A surface that sets exposed hydrophobic side chains beside lysines and arginines poses a double problem for an antibody, which must cover the nonpolar groups while compensating any charge that it removes from water. The site considered here, on a CC/Se motif family (seleno)protein from Sporomusaceae, was of this kind, and the binder was an antibody Fv. All structures were computed, and each change in binding described below was a prediction rather than a measurement.

The target sequence was: MLTFTEPARSLAREKKKPVYLEMAPIINECCFAMRESPAVRFGEPRDKSLYQLASIEGLSVYVPKELPDIPLKINVRNILGWKTLFVEGWKLA

The starting heavy and light variable domains were: VH: QVQLLESGAELARPGASVKLSCKASGYIFGPYIWQWVRQRPGQGLEWIGAIDADTGEIRYSQKFKGKATLTADTSSSTASMQLSSLASEDSAVYYCARLVPERAYWGQGTSVTVSS VL: DIQMTQSPSSLSASLGGKVTITCKANQDINKNLAWYQHKPGKGPRLLIYYASTLQSGISSRFSGSGSGRDYSFSISNLEPEDAATYYCLQYYSYAWTFGGGTKLEIK

The predicted pose of the binder on its target:
């Protein structure tokens, strides 16, 4: 359940590269595992076997097989004049 | 604590080239955009340029076009800057940085000395 | 490239006091302005971006304001660790530009 905002879709098309979600390391604490929000990267992941290639809203997206089935939205933010993609809707998993 | 680890000090002759590198000691989640800044002795900070390691987009200060060449390797999480045609005014401390929404990571600075 | 004129070039102030530093751009930069702190032997530290937005984890003793071409930065309740050189940075254009810097001494 992964979607893009219109600005995010436009930015991704402009870059003319596939997108992949890089999962953060799992942080194990006493009684549960925690994970930071995934990073949004352009290009192909190094180990494609960990991913499923999908077409989402006209974009080629490498979706991690371990990505939780929760509503996630890829949006754009501006970091000192650089437009970058990030994931919204990430909950502690 | 994640740190940016820069290559060591460089001593070069005029007209030579040097390549500085910068690598994160751990995972930094967020945009893979690397910045380069320098400070000449007794001078303020100068922005050199930046590279998006994922897309290959590069931006240069007009002053440093032709002087600096930025590259990045996403598989090793390393950014590099080559400085060519070195002159005495290129003697400076050079910093790399990664900027993410929550935090900025800066290297300790790498000294480049150009002497005849 | 956009030029940034920062003043003063240096200043001295007492603990617990307040200082104000200004930057003027040679064109409208639409609040695309950041303030950095730089201490010898360390990399620069981002304090404020978008003219007035405090970076996460930075003390509210730091503040910024301005629009168009004219921007101000202030430090209240000065502490000994505030001794540093401060720089404005415009990121409106493709190429960033630092101001000339302001060296702050705490007496």
């Amino acid at each position: 359940m992964l979607t893009f905002t219109e600005p995010a879709r436009s930015l991704a098309r402009e870059k003319k590269k596939p997108v992949y979600l890089e999962m953060a390391p799992i942080i194990n604490e006493c009684c549960f595992a925690m994970r930071e929000s995934p990073a949004v990267r352009f290009g192909e992941p190094r180990d494609k076997s960990l991913y499923q290639l999908a077409s989402i809203e006209g974009l080629s997206v490498y979706v991690p097989k371990e990505l939780p089935d929760i509503p996630l939205k890829i949006n754009v933010r501006n970091i000192l004049g650089w437009k970058t993609l990030f994931v919204e809707g990430w909950k502690l998993a | 604590q994640v740190q940016l680890l820069e290559s060591g000090a460089e001593l070069a002759r005029p007209g030579a080239s040097v390549k500085l590198s910068c690598k994160a000691s751990g995972y930094i989640f967020g945009p893979y955009i690397w910045q380069w800044v320098r400070q000449r002795p007794g001078q303020g900070l100068e922005w050199i340029g930046a590279i998006d390691a994922d897309t290959g987009e590069i931006r240069y200060s007009q002053k440093f076009k032709g002087k600096a060449t930025l590259t990045a390797d996403t598989s090793s999480s390393t950014a590099s800057m080559q400085l060519s045609s070195l002159a005495s005014e290129d003697s400076a401390v050079y910093y790399c940085a990664r900027l993410v929404p929550e935090r900025a990571y800066w290297g300790q600075g790498t000294s480049v000395t150009v002497s005849s | 490239d956009i030029q940034m004129t920062q003043s003063p070039s240096s200043l001295s102030a007492s603990l617990g006091g307040k200082v104000t530093i200004t930057c003027k751009a040679n064109q409208d930069i639409n609040k695309n302005l950041a303030w950095y702190q730089h201490k010898p032997g360390k990399g620069p530290r981002l304090l404020i971006y978008y003219a007035s937005t405090l970076q996460s984890g930075i003390s509210s003793r730091f503040s910024g304001s301005g629009s168009g071409r004219d921007y101000s930065f202030s430090i209240s309740n000065l502490e000994p660790e505030d001794a540093a050189t401060y720089y404005c940075l415009q990121y409106y254009s493709y190429a960033w530009t630092f101001g000339g810097g302001t060296k702050l001494e705490i007496k």

Residues were numbered sequentially along each chain; binder residues are marked heavy or light, and all others belong to the target. In the starting model, heavy CDR-H1 lay against Ala24, Pro25, Ala39 and Arg41. CDR-H2 packed around Trp82 and Phe42 and formed salt bridges with Lys15 and Arg41, while CDR-H3 and CDR-L3 met at Leu80. Each candidate carried one edit to the running best, initially the starting design.

The first candidate, heavy Asp54 to Leu, put predicted binding far below that of the running best. In CDR-H2, the aspartate had formed a salt bridge with Arg41, packed against Phe42 and shared a backbone hydrogen bond with Lys17. With leucine, no reliable binding pose emerged. Leucine has no charge to offer an arginine, so the loss of the ion pair was a plausible cause.

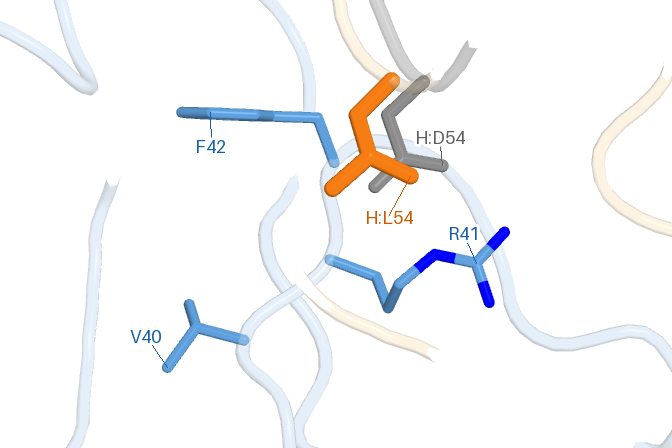
Heavy Asp54 to Leu, laid onto the earlier design's pose near Val40, Arg41 and Phe42, with the old side chain in gray, the new one in orange and the target's residues in blue. In every panel, a dashed line is a polar contact in that particular model; only those that persist from model to model count as bonds in the text.

The result for heavy Asp52 to Tyr was a predicted improvement in binding. Aspartate at this CDR-H2 position had packed only against Trp82, whereas tyrosine also reached Phe42 and Thr84. Elsewhere, heavy Leu99 gained contact with Ile79, and light Tyr91 with Gly81. An aromatic ring probably suited this largely nonpolar patch better than a short carboxylate with no salt-bridge partner. The candidate became the running best.

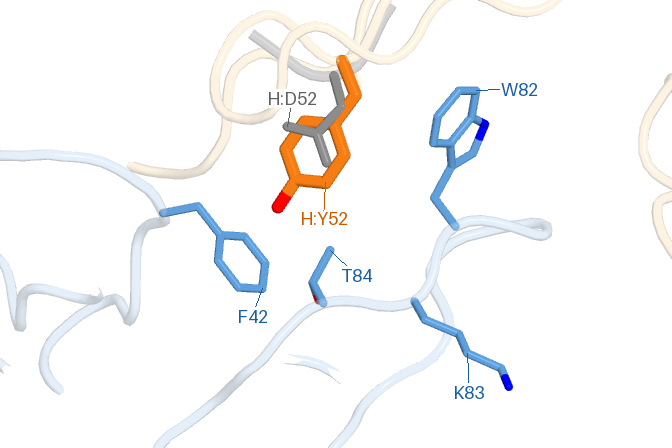
Heavy Asp52 to Tyr, with Phe42, Trp82, Lys83 and Thr84.

The heavy Tyr52 to Phe variant was predicted to bind the target far worse. Phenylalanine kept Trp82 and Thr84 but lost Phe42. The recently gained contacts with Ile79 and Gly81 also disappeared, as did the hydrogen bond from light Trp96 to the Leu80 backbone. The tyrosine hydroxyl had shown no hydrogen bond to the target, so it may have served to position the ring, although the contacts did not fully explain so large a penalty.

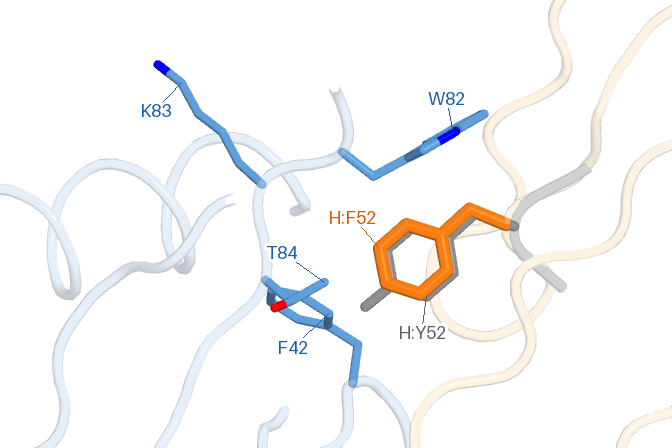
Heavy Tyr52 to Phe, with Phe42, Trp82, Lys83 and Thr84.

Introduced into the binder, heavy Asp54 to Gln gave a computed affinity that was severely compromised. The running best had retained the salt bridge from this aspartate to Arg41, but the variant could not be placed on the target with confidence. Glutamine is polar, yet longer and neutral. Taken with the leucine result, this suggested a need for the negative charge, the short reach, or both.

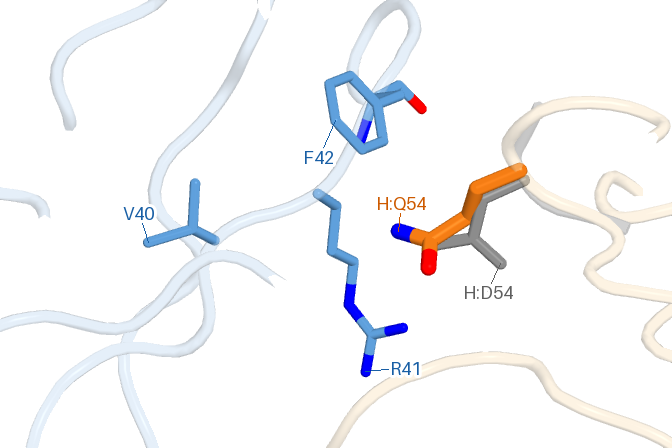
Heavy Asp54 to Gln, with Val40, Arg41 and Phe42.

When heavy Tyr52 to Asn was introduced, the predicted verdict was a large impairment. Where tyrosine had spanned Phe42, Trp82 and Thr84, the small amide yielded no dependable pose. Lost packing was probably only part of the reason, since the similarly sized aspartate had supported a pose in the starting design.

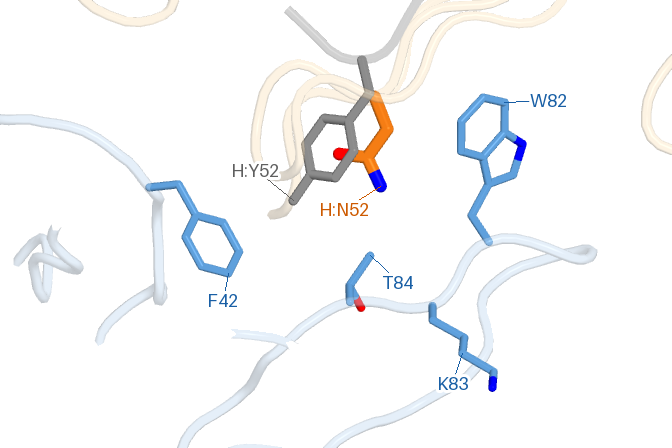
Heavy Tyr52 to Asn, with Phe42, Trp82, Lys83 and Thr84.

Weaker binding was computed for heavy Pro31 to Tyr. This CDR-H1 proline had only grazed Arg41, Ile79 and Thr84, and tyrosine made a firmer contact with Ile79. However, light Tyr91 lost its packing on Gly81, and light Trp96 its hydrogen bond to Leu80. The bulky ring appeared to gain its local contact by unsettling the light chain's hold on the target.

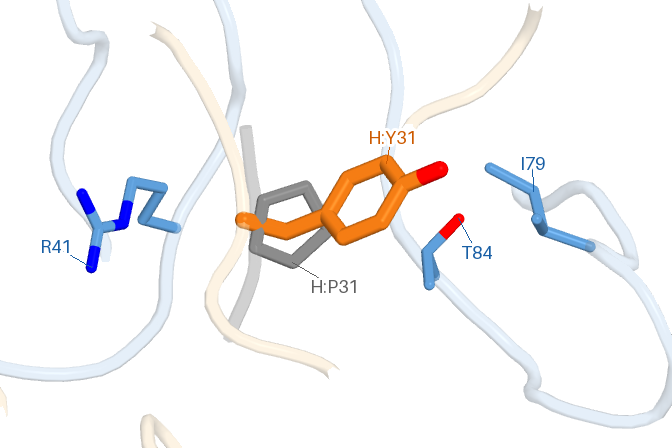
Heavy Pro31 to Tyr, with Arg41, Ile79 and Thr84.

Heavy Gln35 to Trp brought predicted binding down relative to the running best. Glutamine, at the end of CDR-H1, had made only marginal contact with Trp82. The new indole packed against Leu80, and light Trp96 gained contact with Trp82, but the latter lost its hydrogen bond to Leu80 and heavy Leu99 parted from Ile79. The added bulk probably crowded a region that was already well occupied.

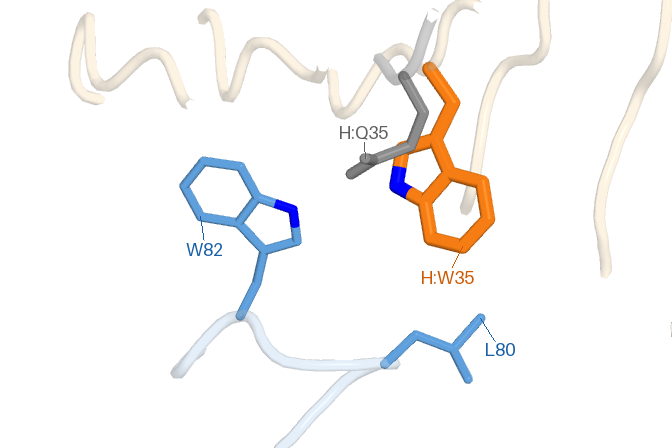
Heavy Gln35 to Trp, with Leu80 and Trp82.

For heavy Phe29 to Leu, the finding was that modelled binding improved. Phenylalanine, in CDR-H1, had spread over Glu22, Met23, Ala24, Pro25, Pro38 and Ala39; leucine kept only Glu22, Ala24 and Ala39. The contacts alone therefore did not explain the gain, though a smaller, more flexible hydrophobic side chain may have fitted with less strain. The edit was carried forward alongside heavy Tyr52.

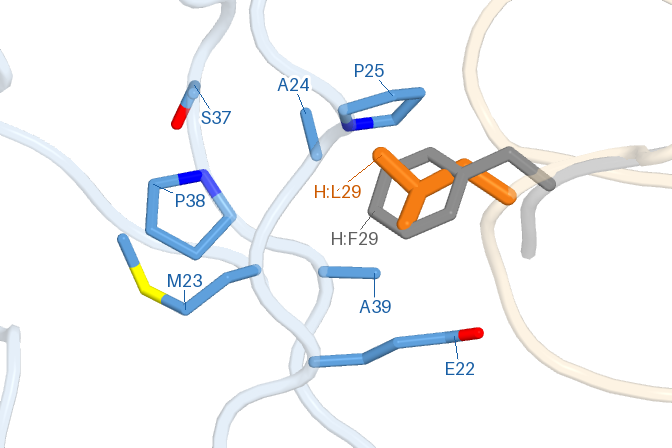
Heavy Phe29 to Leu, with Glu22, Met23, Ala24, Pro25, Ser37, Pro38 and Ala39.

The light Tyr92 to Phe variant was expected to bind the target about as well as the running best. Neither residue made a persistent target contact from this CDR-L3 position, so removing the hydroxyl presumably cost nothing at the interface. The tyrosine was kept.

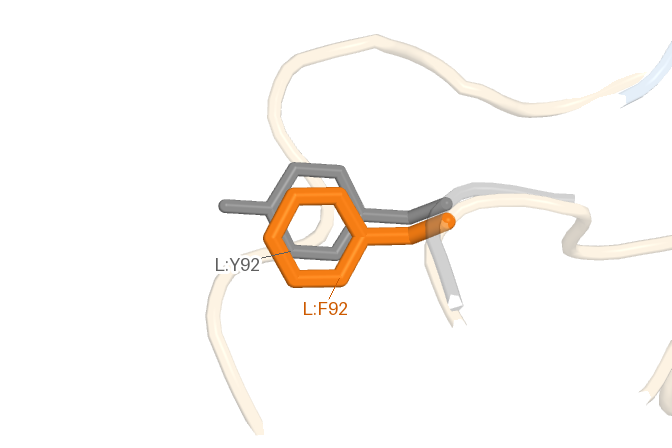
Light Tyr92 to Phe, with no target residue near enough to be drawn.

Placed in the binder, heavy Leu99 to Phe lowered the predicted affinity. Leucine, in CDR-H3, had packed against both Ile79 and Leu80, while phenylalanine held only Leu80. Heavy Asp54 gained packing on Arg41, which evidently did not compensate. A branched aliphatic side chain seemed to match these neighbouring residues better than a flat ring did.

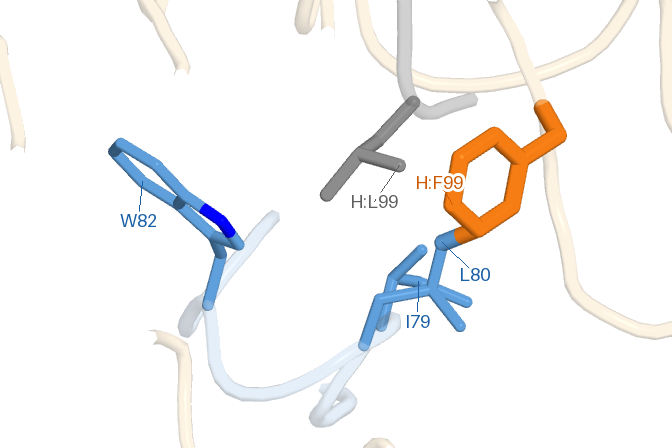
Heavy Leu99 to Phe, with Ile79, Leu80 and Trp82.

With light Trp96 to Ala, the computed verdict was a severe impairment. The CDR-L3 tryptophan had both packed against Leu80 and hydrogen-bonded to its backbone, but alanine scarcely reached it, and the pose shifted. Heavy Tyr27, Leu29 and Tyr32 found new contacts with Glu22, Pro38 and Arg41, respectively. Meanwhile heavy Thr55 left Lys15 and Phe42, and heavy Glu57 lost its salt bridge with Lys15. Such distant effects suggested that the indole helped to orient the whole Fv.

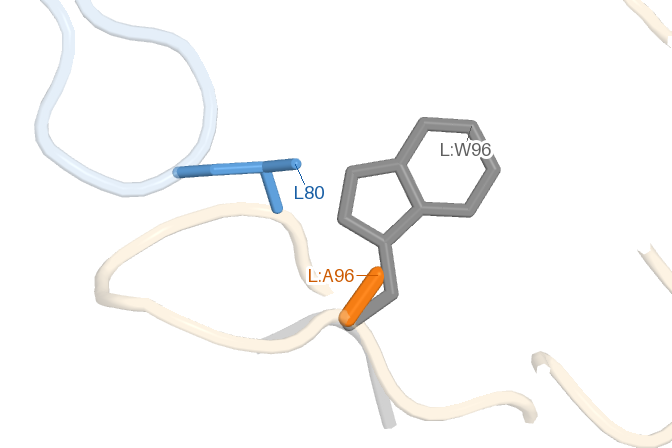
Light Trp96 to Ala beside Leu80, with the old binder laid onto the new pose.

Much weaker binding was computed for heavy Thr55 to Glu. Threonine, in CDR-H2, had packed against Lys15 and Phe42. Glutamate stayed against Lys15 and added a salt bridge to it, and heavy Asp54 regained its backbone hydrogen bond with Lys17, but the contact from this position to Phe42 was lost. Lys15 already had a partner in heavy Glu57, so another carboxylate may have added little while raising repulsion within an acidic loop.

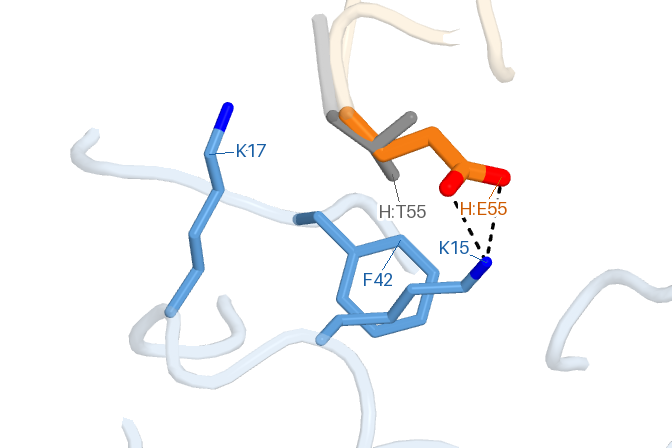
Heavy Thr55 to Glu, with Lys15, Lys17 and Phe42.

Heavy Tyr32 to Glu raised predicted binding above that of the running best. The CDR-H1 tyrosine had simply packed against Arg41, whereas glutamate formed a salt bridge with it. The backbone of heavy Gly30 also gained a hydrogen bond to Arg41. These gains apparently outweighed the new proximity of heavy Arg98 to the same arginine, a repulsion that the carboxylate may have softened. This candidate became the running best, now carrying heavy Leu29, Glu32 and Tyr52.

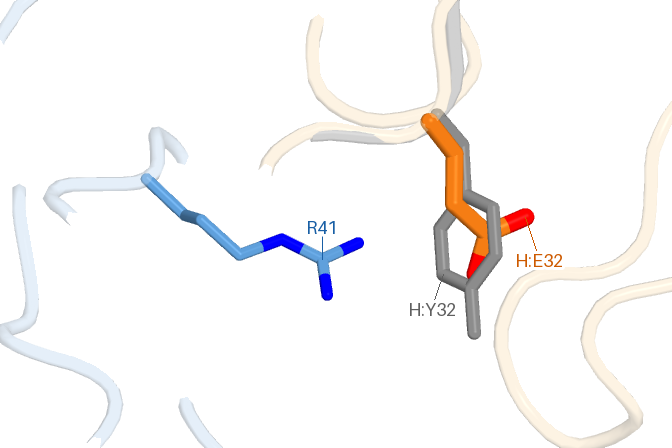
Heavy Tyr32 to Glu, with Arg41.

The result for heavy Leu99 to Phe, tried again on this new background, was that predicted binding deteriorated. As before, the ring kept Leu80 and gave up Ile79, while heavy Asp54 gained packing on Arg41. The repetition supported a local preference for leucine that did not depend on the edit at heavy position 32.

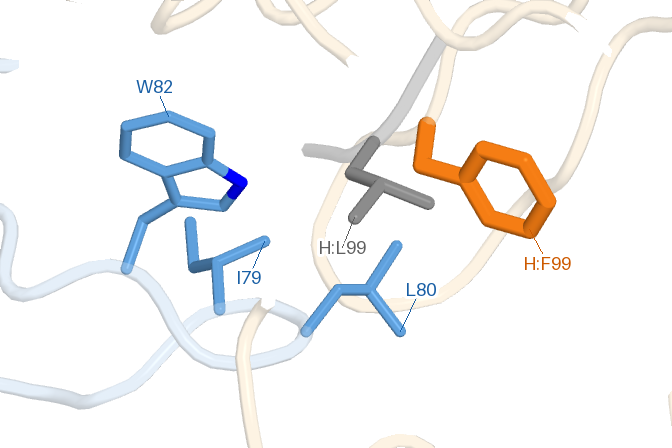
Heavy Leu99 to Phe in the design carrying heavy Glu32, with Ile79, Leu80 and Trp82.

The light Asn32 to Ser variant was predicted to bind about the same. Asparagine, in CDR-L1, had only brushed Asn78, and the shorter serine made no lasting contact. This peripheral interaction seemed to contribute little, and the edit was not retained.

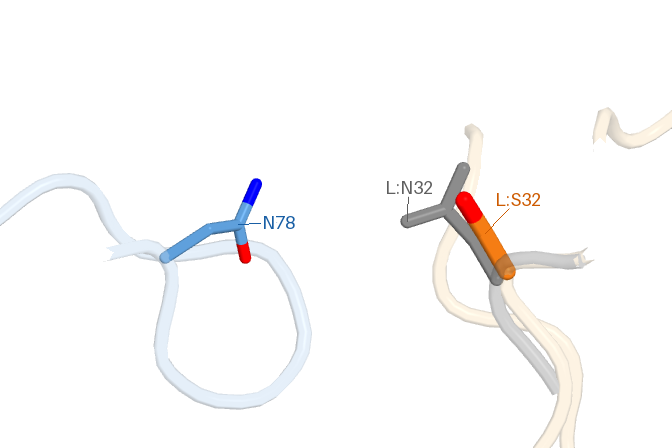
Light Asn32 to Ser, with Asn78.

Introduced into the binder, heavy Pro31 to Gly left the computed affinity essentially conserved. Proline had lightly touched Arg41 and Thr84; glycine remained only at the edge of Arg41, and heavy Tyr52 recovered a contact with Phe42 that had lapsed in the running best. Read with the earlier tyrosine edit, this suggested that the position tolerated a loss of bulk more readily than a gain. The running best stood.

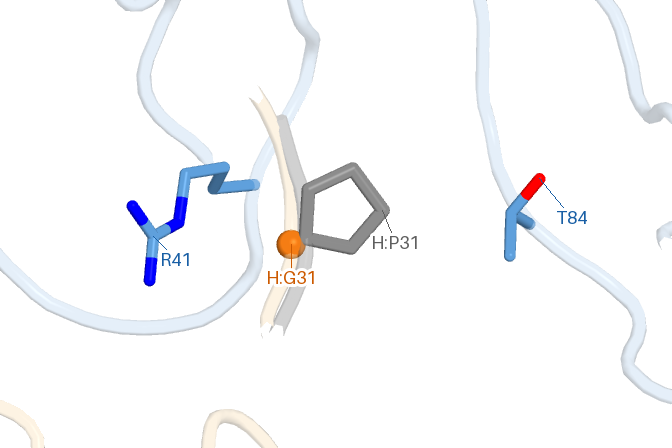
Heavy Pro31 to Gly, with Arg41 and Thr84.

The best design overall thus combined heavy Phe29 to Leu, Tyr32 to Glu and Asp52 to Tyr with an unchanged light chain. Its interface was modelled with confidence, and it was predicted to bind far better than the starting design.

Its sequences were: VH: QVQLLESGAELARPGASVKLSCKASGYILGPEIWQWVRQRPGQGLEWIGAIYADTGEIRYSQKFKGKATLTADTSSSTASMQLSSLASEDSAVYYCARLVPERAYWGQGTSVTVSS VL: DIQMTQSPSSLSASLGGKVTITCKANQDINKNLAWYQHKPGKGPRLLIYYASTLQSGISSRFSGSGSGRDYSFSISNLEPEDAATYYCLQYYSYAWTFGGGTKLEIK

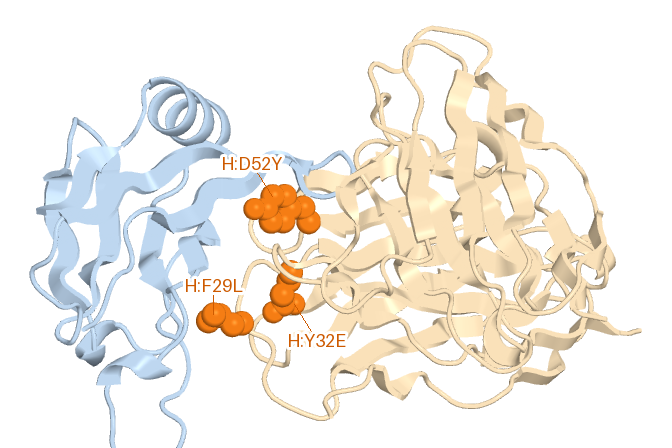
The whole final complex, with the target in pale blue, the binder in pale orange and the side chains that differ from the start as orange spheres.

For this target, the predictions favored short, acidic Asp at heavy 54 and Glu at heavy 32, both paired with Arg41. Against Trp82 and Thr84 they favored tyrosine specifically at heavy 52. Leucine was preferred to phenylalanine both at heavy 99, against Ile79 and Leu80, and at heavy 29, against Ala24 and Ala39. Light 96 called for tryptophan, which packed on Leu80 and bonded to its backbone, and heavy 55 for a compact, neutral threonine beside Phe42. Heavy Ile33, Ala50, Glu57 and Arg59 also surrounded Trp82, with heavy Glu57 pairing with Lys15, but these were never varied. Light 32 and 92 tolerated the conservative edits tried.

The predictions disfavored neutral replacements at heavy 54, an extra acid at heavy 55, large aromatics at heavy 31 and 35, and truncation of light Trp96. A new contact was no guarantee of better predicted binding, particularly when it came at the expense of the existing hold on Phe42 or on the stretch from Ile79 to Gly81.